Interviewer: The target is the alpha-glucosidase C-terminal domain-containing protein from Actinomycetes, and the binder is a nanobody. Residues are numbered sequentially along each chain. Every structure and outcome we discuss is computed from modelled interfaces; none has been measured at the bench.
Target sequence: MEPRPRRSHRRHLVRTRNGTRPPPAAGRTRVPAGDDPKCYALRRTSEDGKQTALRVYNFDSGAKNVTVDLTGTGIDTRQTPKDLYDGGKGPAIKGTKYTVSLPAYGFKILEVRAR
Starting nanobody, the first reference: EVQLVESGGGLVQPGGSLRLSCAASGRTSSIGHMAWFRQAPGQEREFVAGIVIIDGITLYADSVRGRFTNSRDNSKNTLYLQMNSLRAEDTAVYYCAAGPIPRGGSLADGKNYDYWGQGTLVTVSS

Co-folded model of the target and the binder:
Amino acid sequence: MEPRPRRSHRRHLVRTRNGTRPPPAAGRTRVPAGDDPKCYALRRTSEDGKQTALRVYNFDSGAKNVTVDLTGTGIDTRQTPKDLYDGGKGPAIKGTKYTVSLPAYGFKILEVRAR
Amino acid sequence: EVQLVESGGGLVQPGGSLRLSCAASGRTSSIGHMAWFRQAPGQEREFVAGIVIIDGITLYADSVRGRFTNSRDNSKNTLYLQMNSLRAEDTAVYYCAAGPIPRGGSLADGKNYDYWGQGTLVTVSS
């Protein structure tokens, strides 16, 4: 059986019906959000290295609980993130599986500590 | 202090295509997200497609996913909506909207957009 072809320069994942996703740029890290094509997450660290954000998206027309896997991301798995746009607190991170509730077409940007 | 001007609307047959443009001018460096909304006569305004600029992420309403493509030309501060496989139910006035990165919630919530264009009419008719 042939292995599946590598997609080193293809953009077909960003052209799905569930929204357009760019390929990861250098310096950004995708965070797995399961196999649901309507869920997407990434970790982004500022240019000076002092801020790290977890960005979570719901591409669905209905509200969704989006669960991300923080394994291997370098994000400290025991913290309460800051919600960067309303100044409040996101749900506490209490392990490698982290769930955020998002409205239809919603997203959340959370400031997190890196380990 | 942002102005948005839509263009590209018109009359097209079912199954046809149109490309809408939204040119942004003024203090465009403050724009963090943009979207297309549409409103048919007698209907509430509805979300069509949105983009979060810093992440390059585009979201689509279910009714247009797979037929419409949202894209942006940063050098011209222009948002495009390529509409393919048009249907009669796509007939509406299409509005471009822009705002800073939202404070939270949904890209489909028009209250997250500070600036709106005047609209461009798309009519899909035999």
């Amino acid at each position: 059986m042939e292995p599946r072809p590598r997609r080193s320069h293809r953009r077909h994942l960003v052209r799905t019906r569930n929204g357009t996703r760019p390929p990861p740029a250098a310096g950004r890290t995708r965070v797995p959000a399961g196999d649901d094509p309507k869920c997407y997450a990434l970790r982004r660290t500022s240019e000076d290295g002092k801020q790290t954000a977890l960005r979570v998206y719901n591409f669905d027309s209905g509200a969704k609980n989006v669960t991300v896997d923080l394994t291997g991301t370098g994000i400290d798995t025991r913290q309460t993130p800051k919600d960067l746009y309303d100044g409040g607190k996101g749900p506490a991170i209490k392990g490698t599986k982290y769930t955020v509730s998002l409205p239809a077409y919603g997203f959340k940007i959370l400031e997190v500590r890196a380990r | 202090e942002v102005q948005l001007v839509e263009s590209g609307g018109g009359l097209v047959q079912p199954g046809g295509s149109l490309r809408l443009s939204c040119a942004a001018s003024g203090r465009t460096s403050s724009i963090g997200h943009m979207a297309w909304f549409r409103q048919a006569p007698g209907q509430e305004r509805e979300f069509v497609a949105g983009i979060v600029i810093i992440d390059g992420i585009t979201l689509y309403a279910d009714s247009v996913r797979g037929r419409f493509t949202n894209s942006r030309d940063n050098s011209k501060n222009t948002l495009y909506l390529q509409m393919n496989s048009l249907r009669a139910e796509d007939t509406a006035v299409y509005y471009c909207a822009a705002g800073p990165i939202p404070r939270g919630g949904s890209l489909a919530d028009g209250k997250n957009y500070d600036y709106w264009g005047q609209g461009t009419l798309v009519t899909v008719s035999s």
The first step makes two substitutions in CDR2 of the binder, Ile54Ser and Thr58Asn. Good idea or bad idea for predicted binding?

Designer: Good idea: predicted affinity rises, and both substitutions carry forward. Ile54 packs against the target's Arg55, while its backbone hydrogen-bonds to Arg44. Ser54 hydrogen-bonds to Arg55 instead, and its backbone now reaches both Arg28 and Arg44. A small polar side chain probably suits this arginine-rich patch better than a greasy one. Residue 58 only grazes a target loop before and after, but the pair is tested together and the pose shifts, so the credit can't be divided.

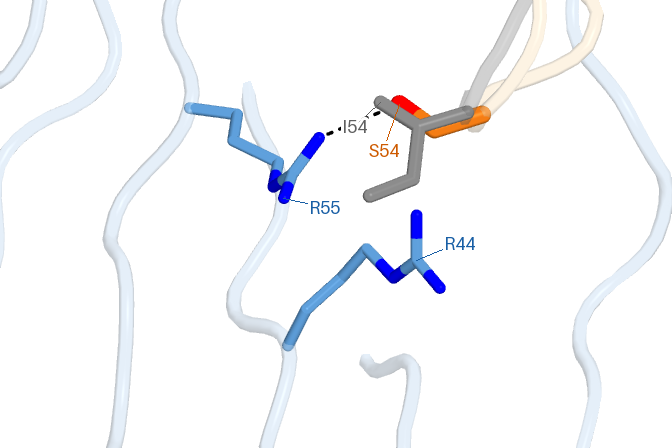
Close-up of Ile54Ser with target residues Arg44 and Arg55; the old side chain is gray, the new one orange and the target blue. In every panel, a dashed line is a polar contact in that particular model; the discussion ignores those that don't recur across predictions.

Interviewer: Next come Asn58Tyr in CDR2 and Leu107Trp in CDR3. Does this pair sacrifice predicted binding strength?

Designer: Yes, a large amount of it, by prediction, so the reference keeps Asn58 and Leu107. Trp107 still packs on the target's Phe107, keeps the backbone pairing with Tyr105 and adds packing on Tyr105. Elsewhere, though, the binder's Val52 loses Phe107 and its Leu59 loses Tyr105. One inference is that the bulky ring displaces its neighbours. Tyr58 still makes only glancing contact, and its share is unknown.

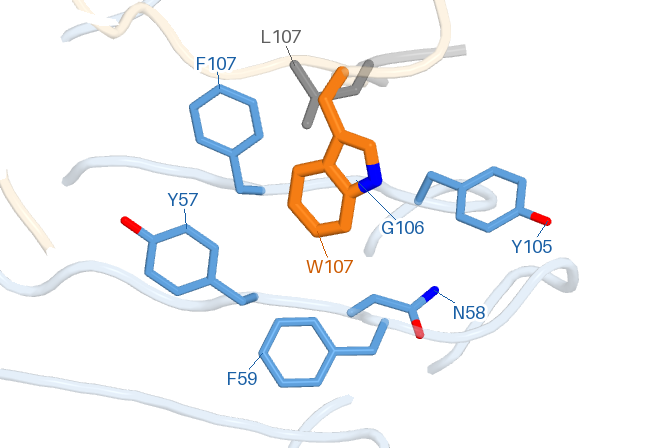
Close-up of Leu107Trp with target residues Tyr57, Asn58, Phe59, Tyr105, Gly106 and Phe107.

Interviewer: The third step joins Ile57Ser in CDR2 with Gly104Trp in CDR3. Would one expect this variant's predicted binding to fall short of the reference?

Designer: Yes, the prediction is far poorer, and neither substitution is kept. In the reference, Ile57 packs on the target's Pro22, Tyr40, Tyr57 and Phe59, while Gly104 sits lightly beside Tyr85 and Phe107. The model can't place the variant reliably, so there are no new contacts to compare. Serine is small and polar, a poor substitute for isoleucine among those rings, but Trp104 could be just as responsible.

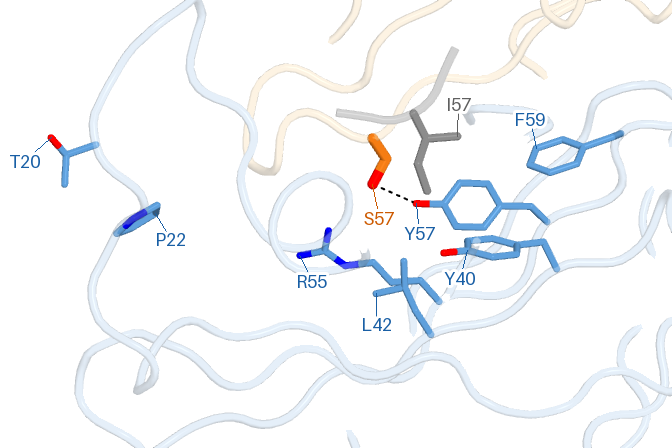
Close-up of Ile57Ser with target residues Thr20, Pro22, Tyr40, Leu42, Arg55, Tyr57 and Phe59.

Interviewer: Now Gly104Lys, on its own. What is its predicted effect on binding?

Designer: Negative, and strongly so; Gly104 stays. The glycine has no side chain and rests close to the target's Tyr85 and Phe107. With lysine there, the model again finds no dependable arrangement. The likeliest reading is that a long side chain has no comfortable room at this spot.

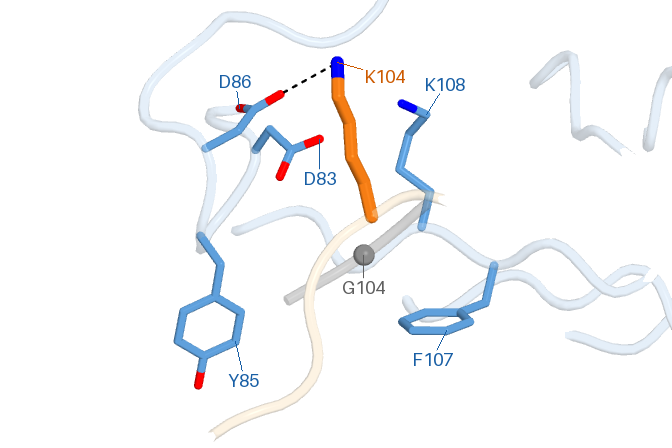
Close-up of Gly104Lys with target residues Asp83, Tyr85, Asp86, Phe107 and Lys108.

Interviewer: Back to CDR2 for Gly56Ser, also alone. Is the variant predicted to be a better binder, a worse one, or equivalent?

Designer: A better binder, by prediction, and Ser56 joins the reference. The contacts don't say why. Gly56 makes only a fleeting approach to the target's Thr20, and Ser56 has no lasting contact at all. The gain belongs to this substitution, but its cause stays open.

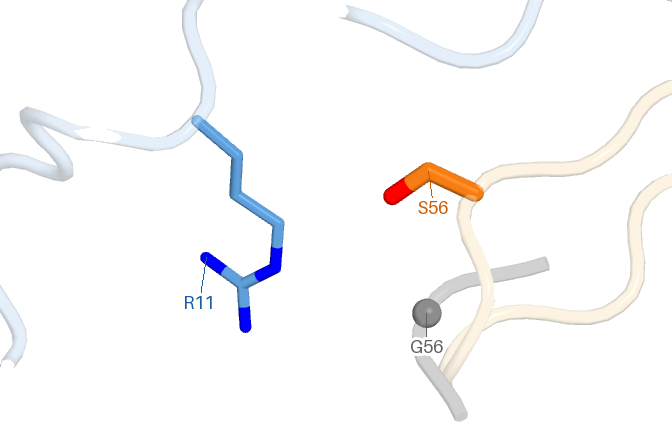
Close-up of Gly56Ser with target residue Arg11.

Interviewer: Then Asp55Ser, next door in CDR2. Good idea or bad idea for predicted binding?

Designer: Bad idea; predicted binding drops sharply, and Asp55 remains. This aspartate forms salt bridges with the target's Arg44 and Arg55 and hydrogen-bonds to Tyr57. Serine is polar but uncharged, so it can't replace those salt bridges, which probably explains much of the loss. The variant's own pose is too uncertain to read.

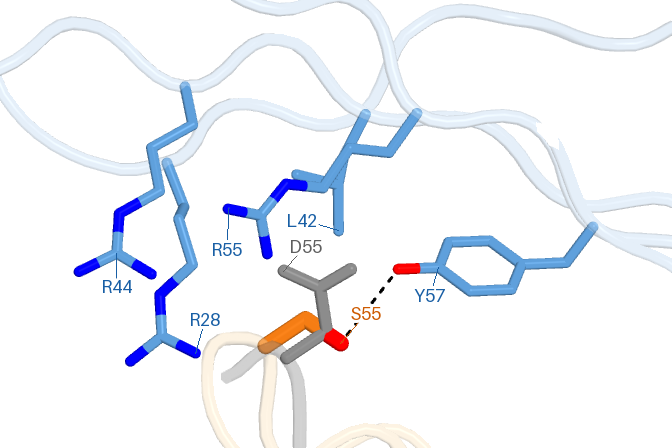
Close-up of Asp55Ser with target residues Arg28, Leu42, Arg44, Arg55 and Tyr57.

Interviewer: The next step pairs Ser54Asn with Leu59Val, both in CDR2. Is predicted binding strength sacrificed?

Designer: Yes, some is sacrificed in the prediction, and the reference is unchanged. Asn54 keeps the backbone hydrogen bonds to the target's Arg28 and Arg44 but loses the one Ser54 makes to Arg55. Val59 still packs on Phe59 and Tyr105, as leucine does, though with a smaller side chain. The lost Arg55 bond is a plausible cause, but the pose shifts and the two changes can't be separated.

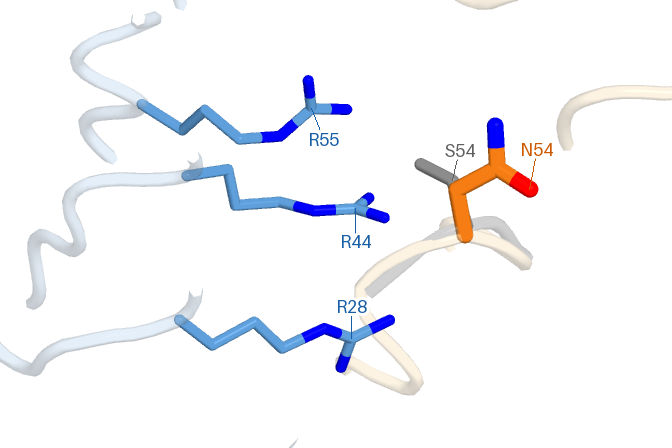
Close-up of Ser54Asn, the old binder laid onto the new pose, with target residues Arg28, Arg44 and Arg55.

Interviewer: Ser54Asp now comes with Leu107Tyr in CDR3. Is this variant predicted to bind the target less well than the reference?

Designer: Yes, far less well by prediction, so Ser54 and Leu107 stay. On paper it gains: Asp54 forms salt bridges with the target's Arg44 and Arg55, and Tyr107 adds packing on Tyr57 and Tyr105. But the pose shifts, the binder's Val52 loses both Tyr57 and Phe107, and Asp55 no longer packs on Tyr57. Two neighbouring acids repel each other, which may contribute, though Tyr107 may matter as much.

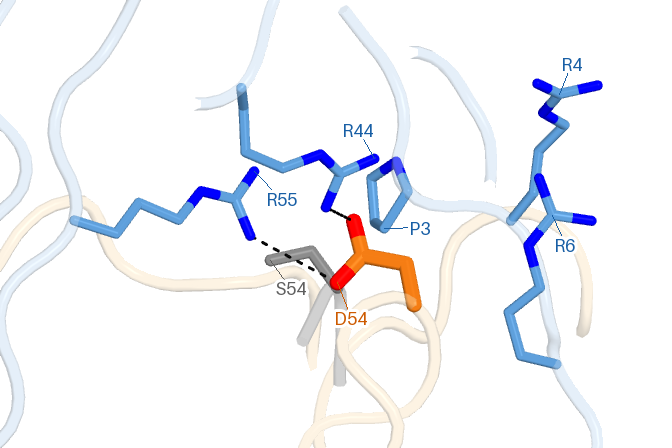
Close-up of Ser54Asp with target residues Pro3, Arg4, Arg6, Arg44 and Arg55.

Interviewer: Position 54 again, this time Ser54Gly alone. The predicted effect on binding?

Designer: Negative; the prediction is plainly worse, and the serine stays. Gly54 keeps a backbone hydrogen bond to the target's Arg44 but loses the one to Arg28, along with the bond to Arg55. Glycine has no side chain to offer Arg55, which is the probable cost. With nothing else changed, this step isolates the value of serine over glycine.

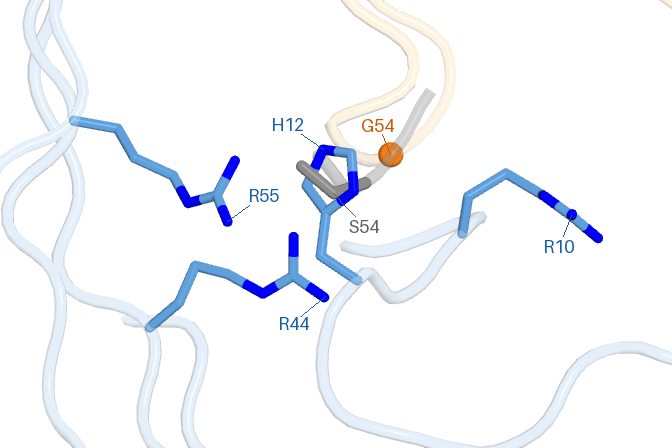
Close-up of Ser54Gly with target residues Arg10, His12, Arg44 and Arg55.

Interviewer: Gly104Arg is next, in CDR3. Better binder, worse binder, or equivalent, as predicted?

Designer: A much worse binder, by prediction, so Gly104 remains. Arg104 does find partners: a salt bridge with the target's Asp83 and packing on Tyr85. It also sits near Lys108, which has the same charge, and as the pose shifts the binder's Ser106 loses its packing on Pro103. As with lysine, the long side chain probably costs more in fit than it earns in contacts.

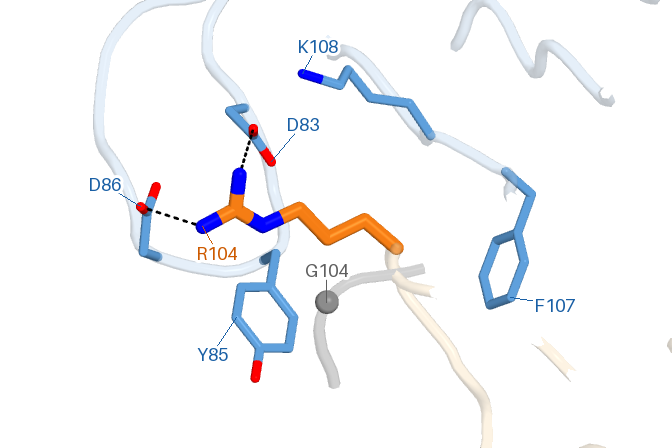
Close-up of Gly104Arg, the old binder laid onto the new pose, with target residues Asp83, Tyr85, Asp86, Phe107 and Lys108.

Interviewer: Now His33Phe in CDR1 along with Ile57Val in CDR2. Good or bad for predicted binding?

Designer: Bad; predicted binding falls, and neither is carried forward. Position 33 has no lasting target contact with either residue. Val57 still packs on the target's Tyr40, Tyr57 and Phe59, and touches Pro22 as well, so the contacts don't account for the loss. Valine is slightly smaller than isoleucine and may fill the site less well, but His33Phe can't be ruled out.

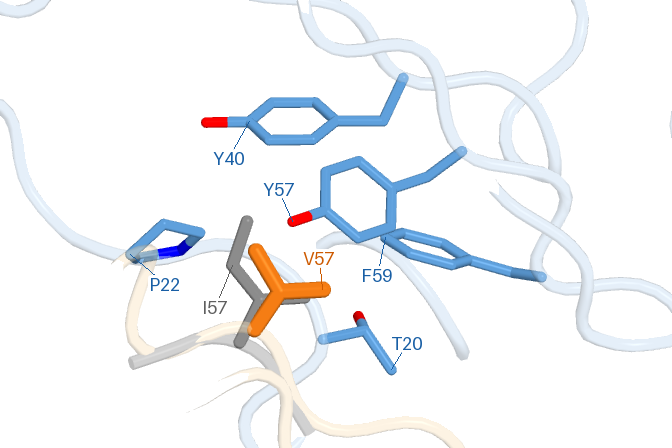
Close-up of Ile57Val, the old binder laid onto the new pose, with target residues Thr20, Pro22, Tyr40, Tyr57 and Phe59.

Interviewer: Ser54Ile and Asn58Thr put the starting residues back at both positions while Ser56 stays. Does that sacrifice predicted strength?

Designer: Yes, heavily, according to the prediction, and Ser54 and Asn58 are retained. Ile54 packs on the target's Arg44 but loses the hydrogen bonds to Arg28, Arg44 and Arg55. A greasy side chain can't hydrogen-bond to an arginine, which fits the first step. Residue 58 merely brushes the target either way. The pose also shifts, costing Ser106 its packing on Pro103.

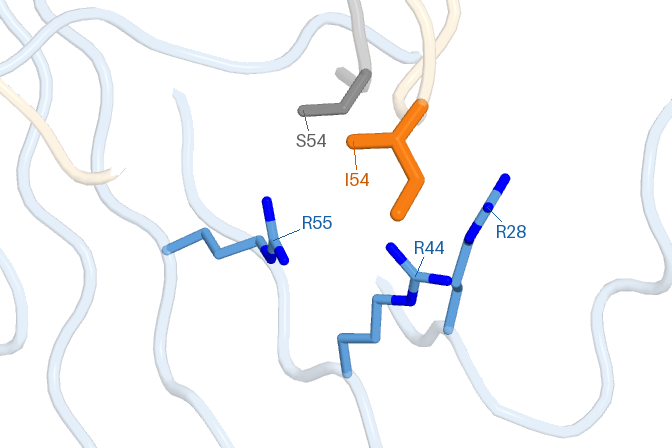
Close-up of Ser54Ile with target residues Arg28, Arg44 and Arg55.

Interviewer: Ser56Thr and Leu59Arg, both in CDR2: would one anticipate a drop in predicted binding against the reference?

Designer: Yes, a steep predicted drop, and both substitutions are set aside. Leu59 packs on the target's Phe59 and Tyr105, whereas Ser56 has no steady contact. The variant has no reliable modelled pose. Putting a charged side chain where a greasy one meets aromatic rings is the likelier problem, but Thr56 is not cleared.

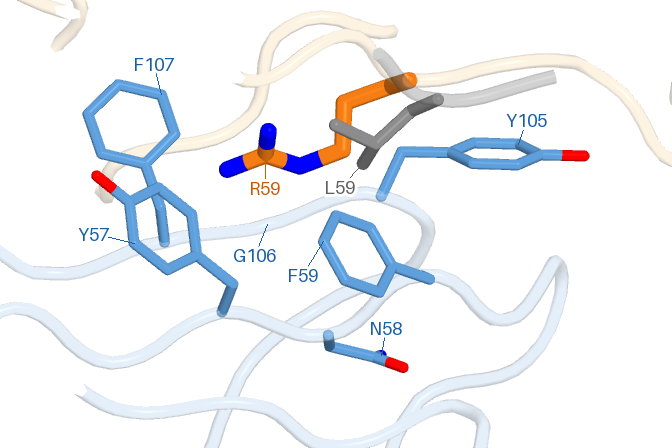
Close-up of Leu59Arg with target residues Tyr57, Asn58, Phe59, Tyr105, Gly106 and Phe107.

Interviewer: Ser54Thr with Leu107Ser. The predicted effect?

Designer: Negative, by a wide margin in the prediction; the reference holds. Thr54 keeps the hydrogen bond to the target's Arg55 and the backbone bond to Arg44, but not the one to Arg28. Ser107 keeps its backbone pairing with Tyr105 and loses the packing on Phe107. Serine is too small and polar to replace leucine there, a likely factor, though the pose shifts and the changes came together.

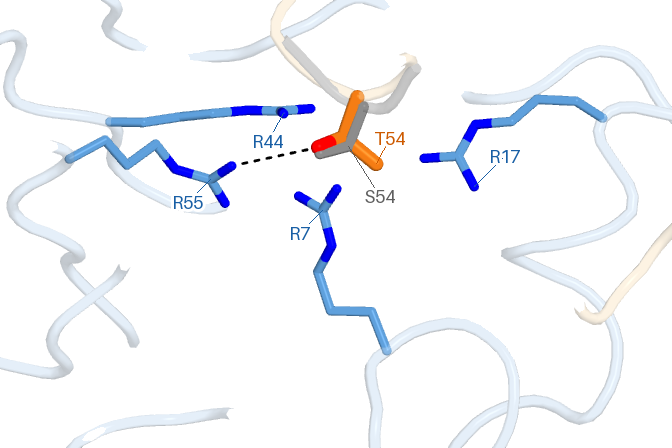
Close-up of Ser54Thr, the old binder laid onto the new pose, with target residues Arg7, Arg17, Arg44 and Arg55.

Interviewer: Staying in CDR3, Pro102Phe and Ala108Ile. Better, worse, or equivalent in predicted binding?

Designer: Much worse, by prediction, so Pro102 and Ala108 stay. Pro102 packs on the target's Phe107, and Ala108 on Tyr105. Both replacements are larger, and crowding is a reasonable guess, but the model offers no trustworthy pose to confirm it or to show which one hurts.

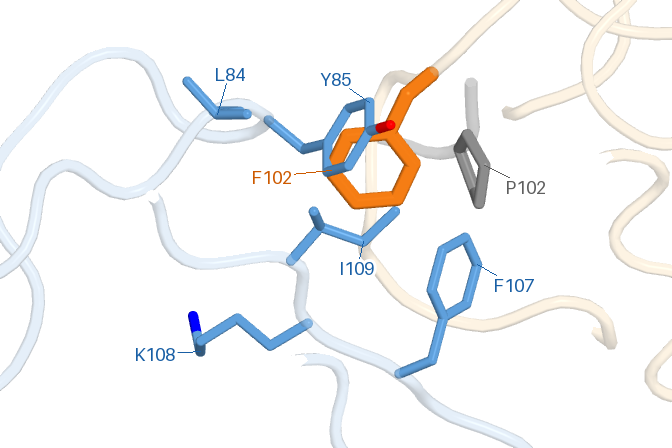
Close-up of Pro102Phe, the variant laid onto the earlier design's pose, with target residues Leu84, Tyr85, Phe107, Lys108 and Ile109.

Interviewer: And Gly105Tyr, by itself in CDR3: good idea or bad idea for predicted binding?

Designer: Bad idea; predicted binding drops, and Gly105 is kept. Its backbone pairs with the backbone of the target's Phe107. Tyr105 in the binder loses that pairing and only skims the target's Tyr105, Gly106 and Phe107, while Ser54 loses its backbone bond to Arg28. The large side chain probably disturbs the close backbone approach.

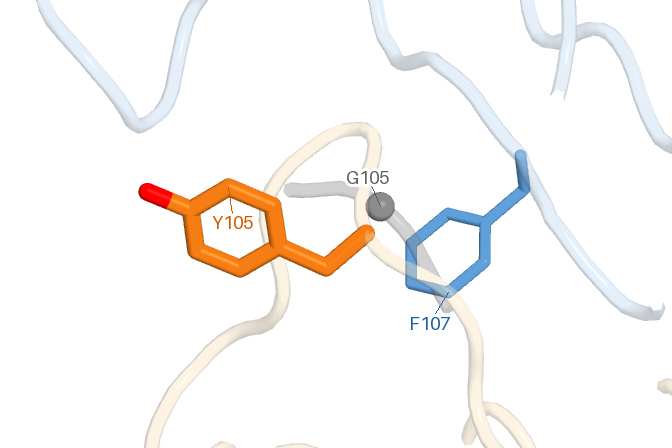
Close-up of Gly105Tyr with target residue Phe107.

Interviewer: Where does that leave the reference?

Designer: The best design carries Ile54Ser, Thr58Asn and Gly56Ser. It is predicted to bind far better than the start, though confidence in its modelled interface is only moderate.
Final nanobody: EVQLVESGGGLVQPGGSLRLSCAASGRTSSIGHMAWFRQAPGQEREFVAGIVISDSINLYADSVRGRFTNSRDNSKNTLYLQMNSLRAEDTAVYYCAAGPIPRGGSLADGKNYDYWGQGTLVTVSS

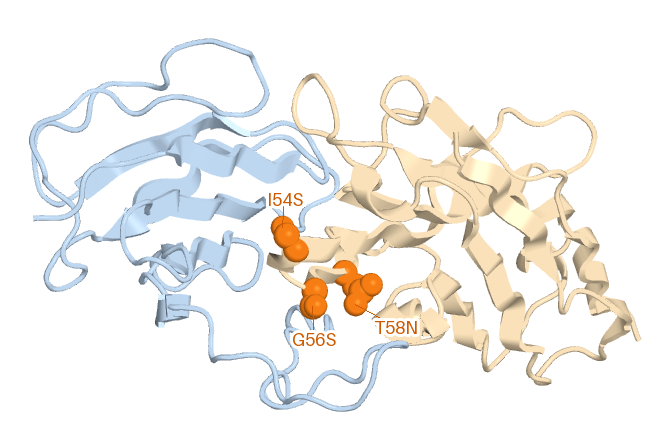
The whole final complex, target pale blue and binder pale orange, with the side chains that differ from the start as orange spheres.

Interviewer: So what does this target want from a binder?

Designer: The predictions favor an acid at position 55, facing the target's Arg44 and Arg55, with a small polar serine beside it at 54. Glycine at 54 is worse on its own; isoleucine, asparagine, aspartate and threonine also fare worse, but always alongside another change.

Around the target's Tyr40, Tyr57, Phe59, Tyr105 and Phe107, they favor greasy side chains of the right size: Ile57, Leu59 and Leu107. Every replacement tried there loses, though each was paired, so that lesson is softer. Pro102 and Ala108 also look worth keeping, on the evidence of one joint test.

Gly104 and Gly105 are best left bare: lysine or arginine at 104 and tyrosine at 105 each do harm alone in the predictions. Ser56 helps for reasons the contacts don't reveal, and Asn58's share is unresolved. What to avoid, then, is losing the acid at 55, adding bulk at the two glycines, or putting polar or charged groups against the aromatic surface. New contacts alone are no guarantee: several variants gain some and are still predicted to bind worse.